Q: The target is an antenna protein, or one domain of it: MRKIEKQMCQAIQSNIDWKSANTSVHFDPESGVSIVRLHGNKIAEVSDNDMTIFDGGWQSVTTKSRLNALCDYFCISGEGVFQKDFTWYVRKFVGKINGQDVFKTEDFDNGYIFA

The starting binder is a nanobody: QVQLVESGGGLVQPGGSLRLSCVASGFSFSKRYGVYMGWFRQAPGKEREGLSRIDTSGSGSTSYSDSVKGRFTISRDNAKNTVYLQMNSLKPEDTAVYYCARVFSGSLDPDDVAYWGQGTQVTVSS

How does it sit?

A: The structures and all effects on binding are computed, not measured. Numbering is sequential, with no antibody scheme. The binder's CDR3 loop lies against helical target residues, with Arg102 and Phe104 meeting the target's Tyr73. CDR1 and CDR2 reach the target loop around Cys75 to Glu79. Each trial alters the template, meaning the best design so far.

Q: The first trial swaps binder Ser105 to Arg. What happens?

A: This CDR3 serine only grazes target Met1 and Asp72. Predicted affinity falls sharply, and no reliable pose emerges. Arginine may be too long for the space.

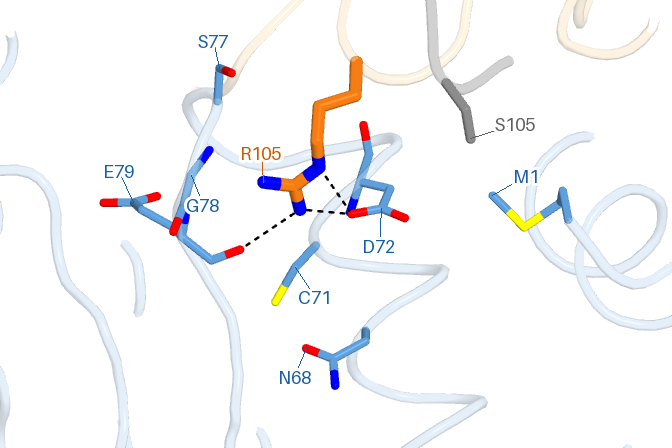
Ser105 to Arg near target Met1 and Asp72, with the old side chain gray, the new one orange and target residues blue. Throughout, dashed lines are the polar contacts of just the one model drawn; a bond that most other predictions lack is treated as absent in the text.

Q: What about Arg32 to Asn, in CDR1?

A: The arginine touches target Asn49 and Ala115 and forms a salt bridge with Glu79, but sits near the positive Lys92. The swap comes out far ahead in the prediction and becomes the template. Asn32 and its neighbor Tyr33 both hydrogen-bond to the backbone of target Asp48, and Tyr33 gains target Glu79, though bonds to target Cys75 and Ser77 go. Relieving charge repulsion and letting Tyr33 settle probably outweigh the lost salt bridge.

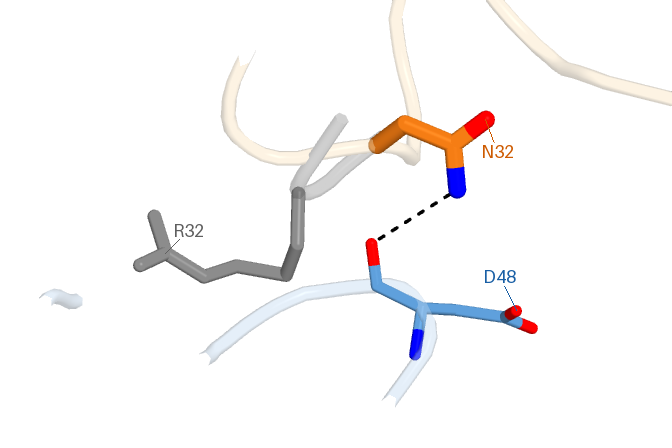
Arg32 to Asn beside target Asp48, with the old binder laid onto the new pose.

Q: And Phe104 to Tyr, in CDR3?

A: The ring rests against target Met1, Lys6, Cys9, Asp72 and Tyr73. The calculation strongly disfavors tyrosine and finds no convincing pose. A snug site may offer the added hydroxyl neither room nor a partner.

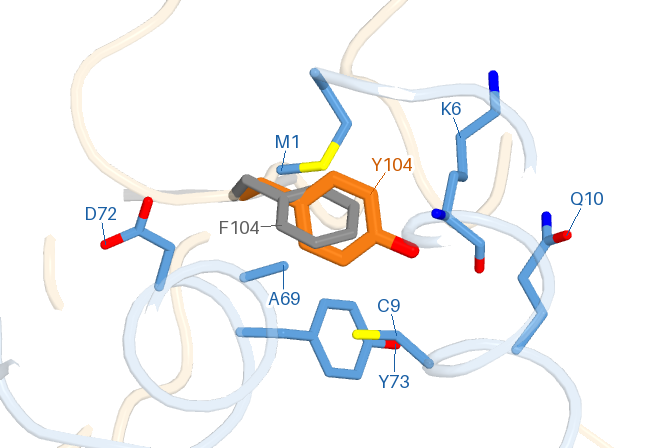
Phe104 to Tyr, laid onto the earlier pose, among target Met1, Lys6, Cys9 and Tyr73.

Q: How do Gly58 to Ile and Asp109 to Ser fare together?

A: Neither Gly58 in CDR2 nor Asp109 in CDR3 has a lasting target contact. Predicted affinity rises, and both swaps join the template. Ile58 leans on target Phe93, while binder Asp55 and Ser57 pick up target Ser77 and Ile76, respectively. Ser109 makes no steady contact, so the hydrophobic packing is a plausible cause, but neither swap is tested alone.

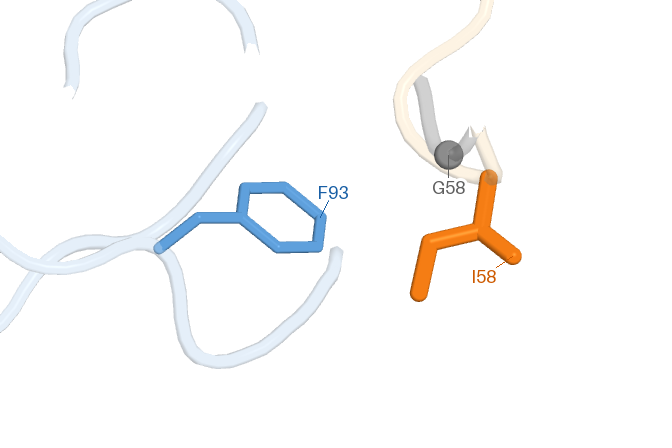
Gly58 to Ile beside target Phe93.

Q: What if the next swap is Asn32 to Arg, restoring the original?

A: Asn32 holds the backbone of target Asp48. The reversal is predicted to weaken binding. Arginine only skims the target, and binder Tyr33 loses its own backbone bond to that aspartate, again suggesting that the shorter, neutral residue seats CDR1 better.

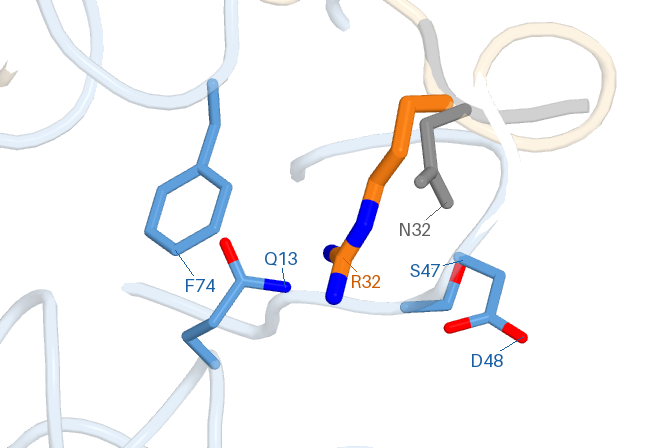
Asn32 to Arg with target Gln13, Ser47, Asp48 and Phe74.

Q: What does Arg102 to Trp do in CDR3?

A: The arginine hydrogen-bonds to target Gln13 and to both the side chain and backbone of Tyr73. Tryptophan comes out far behind in the prediction, without a dependable pose. Its rigid ring probably cannot replace arginine's fan of hydrogen-bond donors.

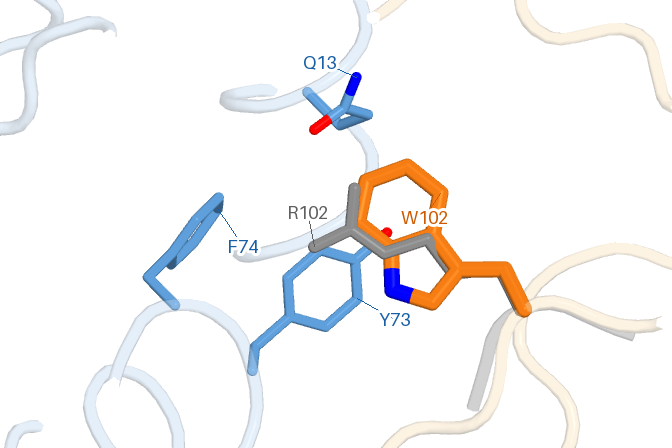
Arg102 to Trp with target Gln13, Tyr73 and Phe74.

Q: And next door, Val103 to Ala?

A: Valine just brushes target Tyr73. Predicted affinity drops steeply. Alanine brushes it too, but CDR1 loses its bonds to the backbone of target Asp48, despite new contacts elsewhere. The local contacts don't explain this; valine may support the binder's loop structure.

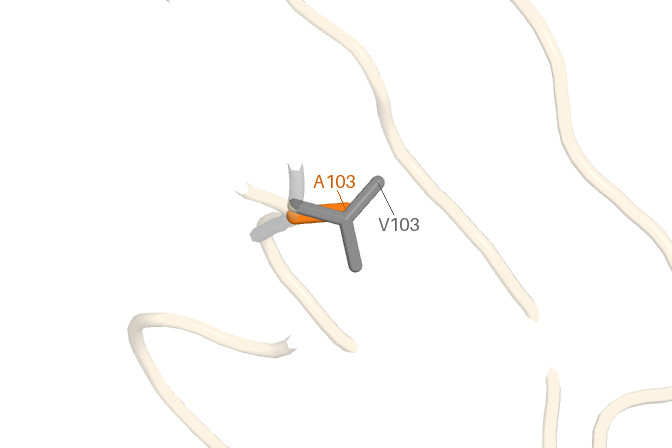
Val103 to Ala, with no target residue close enough to draw.

Q: What about Gly34 to Ser with Ser105 to Arg?

A: In this template they make backbone-to-backbone bonds with target Phe74 and Asp72, respectively. The pair is heavily disfavored by the calculation and has no trustworthy pose. Arg105 could suffice, given its earlier result, so the effect of Ser34 stays unknown.

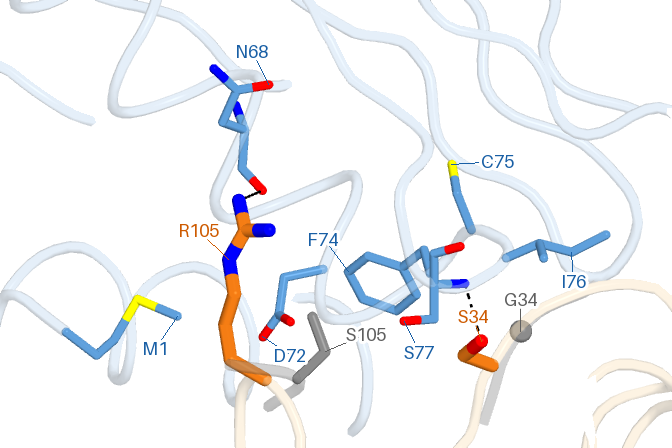
Gly34 to Ser and Ser105 to Arg near target Asp72, Phe74 and Cys75.

Q: How about Lys31 to Gln with Val103 to Phe?

A: Lys31 in CDR1 lightly touches target Asp48 and Asn49, as Val103 does target Tyr73. This variant comes out behind in the prediction. Both new residues remain peripheral, while CDR1's bonds to target Asp48 and binder Ser61's bond to target Ser77 disappear. Either swap might shift the loops.

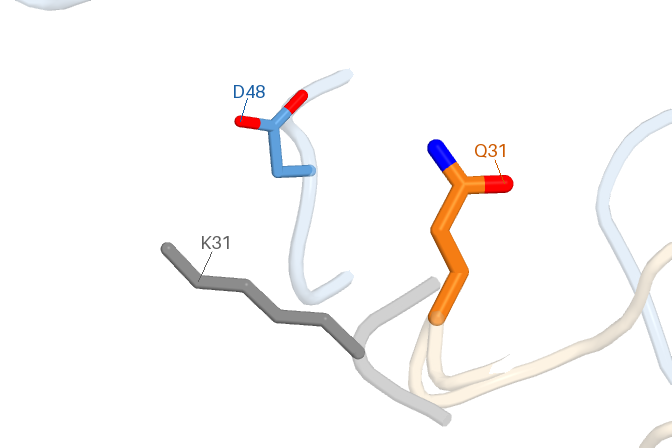
Lys31 to Gln beside target Asp48.

Q: And Tyr33 to Thr with Arg102 to Ile?

A: Tyr33 nestles among target Asn49, Cys75, Ile76, Phe114 and Ala115 and hydrogen-bonds to Asp48, Glu79 and Lys92. Binder Arg102 holds target Gln13 and Tyr73. The swaps are predicted to weaken binding greatly, leaving no clear pose. Both shorter residues probably fail to reach those partners, though their effects cannot be separated.

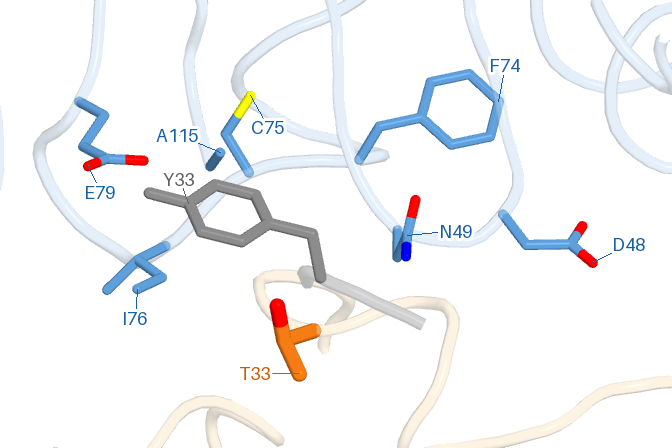
Tyr33 to Thr, laid onto the earlier pose, near target Asp48, Ile76 and Glu79.

Q: What comes of Tyr33 to Pro with Ser57 to Met?

A: Tyr33 has that same network, and Ser57 in CDR2 lies against target Ile76. Predicted affinity falls a long way, and the pose is uncertain. Proline lacks both the aromatic ring and a backbone NH, a likely cost, but methionine may contribute.

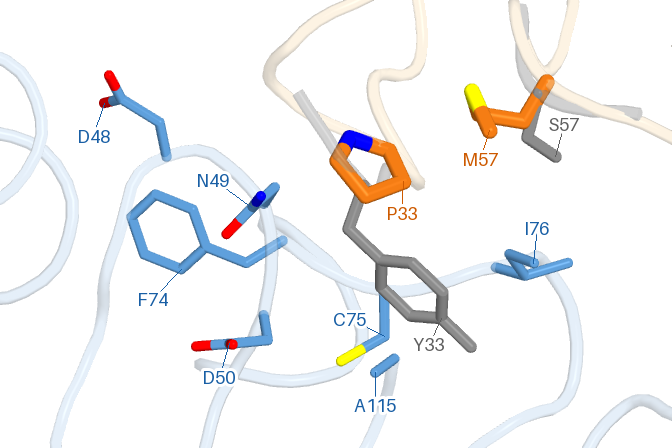
Tyr33 to Pro and Ser57 to Met, laid onto the earlier pose, near target Asp48 and Ile76.

Q: And Ser57 to Asp with Asp111 to Gly?

A: Ser57 meets target Ile76, while the backbone of Asp111 in CDR3 bonds to target Lys6. The calculation puts this pair far behind, with no settled pose. A charge beside isoleucine, a floppier CDR3, or both could be responsible.

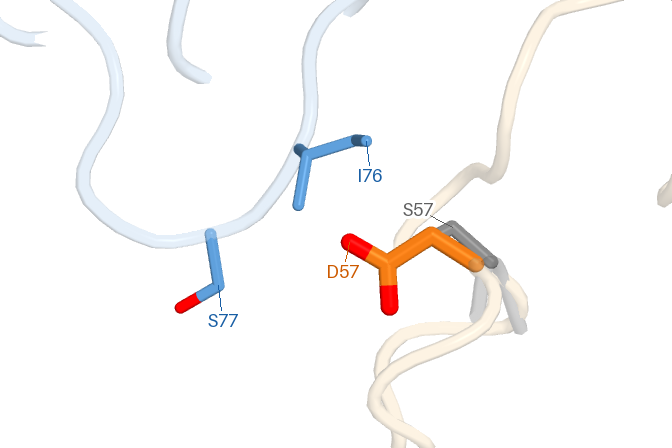
Ser57 to Asp, laid onto the earlier pose, with target Ile76 and Ser77.

Q: What about Tyr33 to Asp with Tyr36 to Trp, both in CDR1?

A: Tyr33 bridges the target's Asp48 and Glu79 loops. Binder Tyr36 lies along target Asp72 and Tyr73 and bonds to the backbone from Cys75 to Ser77. Predicted affinity falls markedly. Asp33 keeps only target Ile76, and Trp36 only target Ser77. Losing both tyrosines' hydrogen bonds probably matters, and Asp33 may repel nearby target acids.

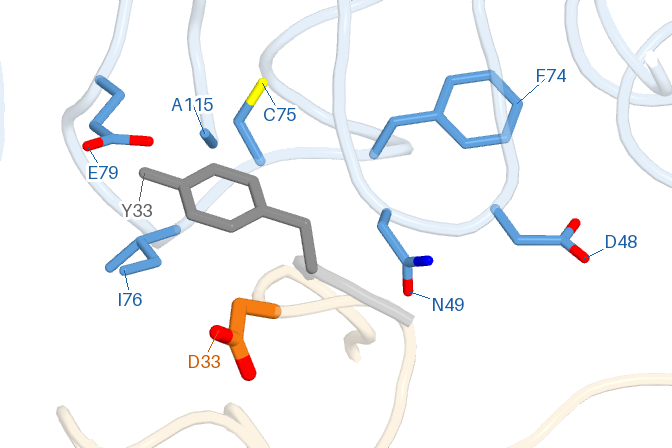
Tyr33 to Asp with target Asp48, Ile76 and Glu79.

Q: How does Lys31 to Tyr fare?

A: The lysine has only glancing contact with target Asp48 and Asn49. The swap is strongly disfavored by the calculation. Tyr31 grazes target Ile76, binder Tyr33 shifts toward target Ser47 and Asp50, and the backbone bonds to target Asp48 vanish. A bulky ring at the edge seems to displace CDR1.

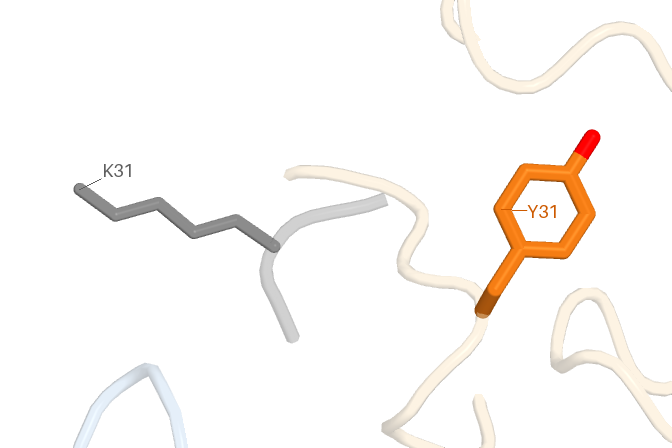
Lys31 to Tyr, with the old binder laid onto the new pose and no target residue close enough to draw.

Q: And binder Tyr115 to Ser, at the end of CDR3?

A: The tyrosine covers target Gln10 and Gln13, bonding to Ser14 and the Gln10 backbone. Serine is predicted to weaken binding substantially. It bonds to target Gln13, but CDR1 also loses contacts. One small polar group apparently cannot replace a ring lying along the helix.

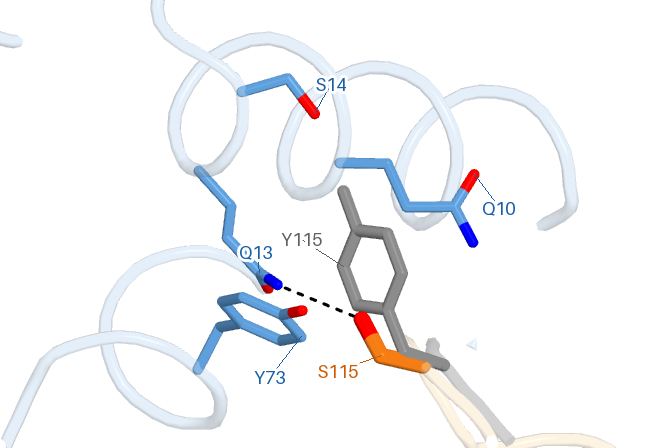
Tyr115 to Ser with target Gln10, Gln13, Ser14 and Tyr73.

Q: What does Ser57 to Gly do?

A: Serine sits against target Ile76. Glycine comes out far behind in the prediction. It makes no stable contact, and CDR1's bonds to target Asp48 rearrange. Lost packing and extra flexibility may both count.

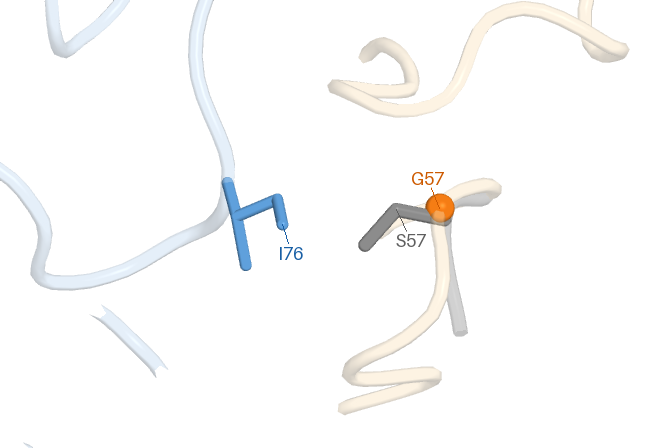
Ser57 to Gly beside target Ile76.

Q: And Ser61 to Tyr, in CDR2?

A: This serine hydrogen-bonds to target Ser77. Predicted affinity is essentially unchanged, so the template stays. Tyrosine merely skirts target Ser77 and Asp101, suggesting that the bond is dispensable.

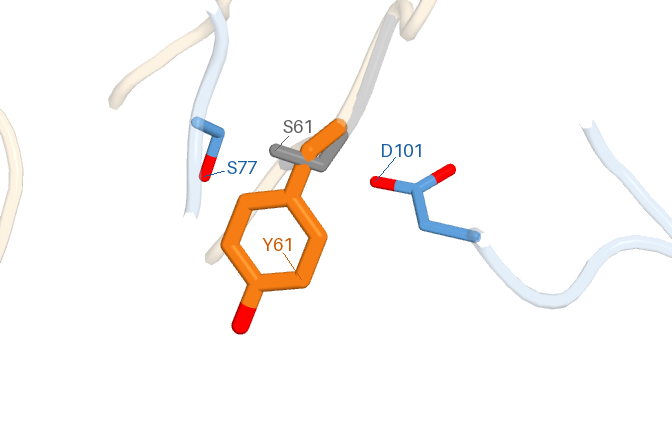
Ser61 to Tyr with target Ser77 and Asp101.

Q: Which design is best overall?

A: The one carrying Arg32 to Asn, Gly58 to Ile and Asp109 to Ser. It comes out far ahead of the start in the prediction, with a confidently modelled interface.

Its sequence is: QVQLVESGGGLVQPGGSLRLSCVASGFSFSKNYGVYMGWFRQAPGKEREGLSRIDTSISGSTSYSDSVKGRFTISRDNAKNTVYLQMNSLKPEDTAVYYCARVFSGSLSPDDVAYWGQGTQVTVSS

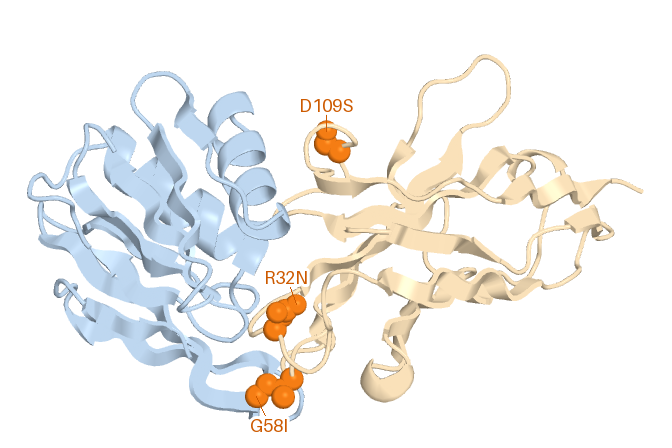
The final complex, with the target pale blue, the binder pale orange and side chains that differ from the start as orange spheres.

Q: What does this target want from a binder?

A: On the target's helices, the predictions favor binder Arg102 for hydrogen bonds, an unadorned phenyl ring at 104 and tyrosine at 115. Against its loops, they favor a short, neutral Asn32, with Tyr33 and Tyr36 supplying packing and hydrogen bonds, although those two are only changed in paired swaps. In CDR2 they favor serine at 57 and probably a hydrophobic residue at 58, facing target Phe93; binder position 61 tolerates tyrosine.

They disfavor arginine at binder positions 32 and 105, tryptophan at 102, tyrosine at 31 or 104, and trimming Ser57, Val103 or Tyr115. Even residues that hardly meet the target deserve care, since they may hold the contacting loops in place.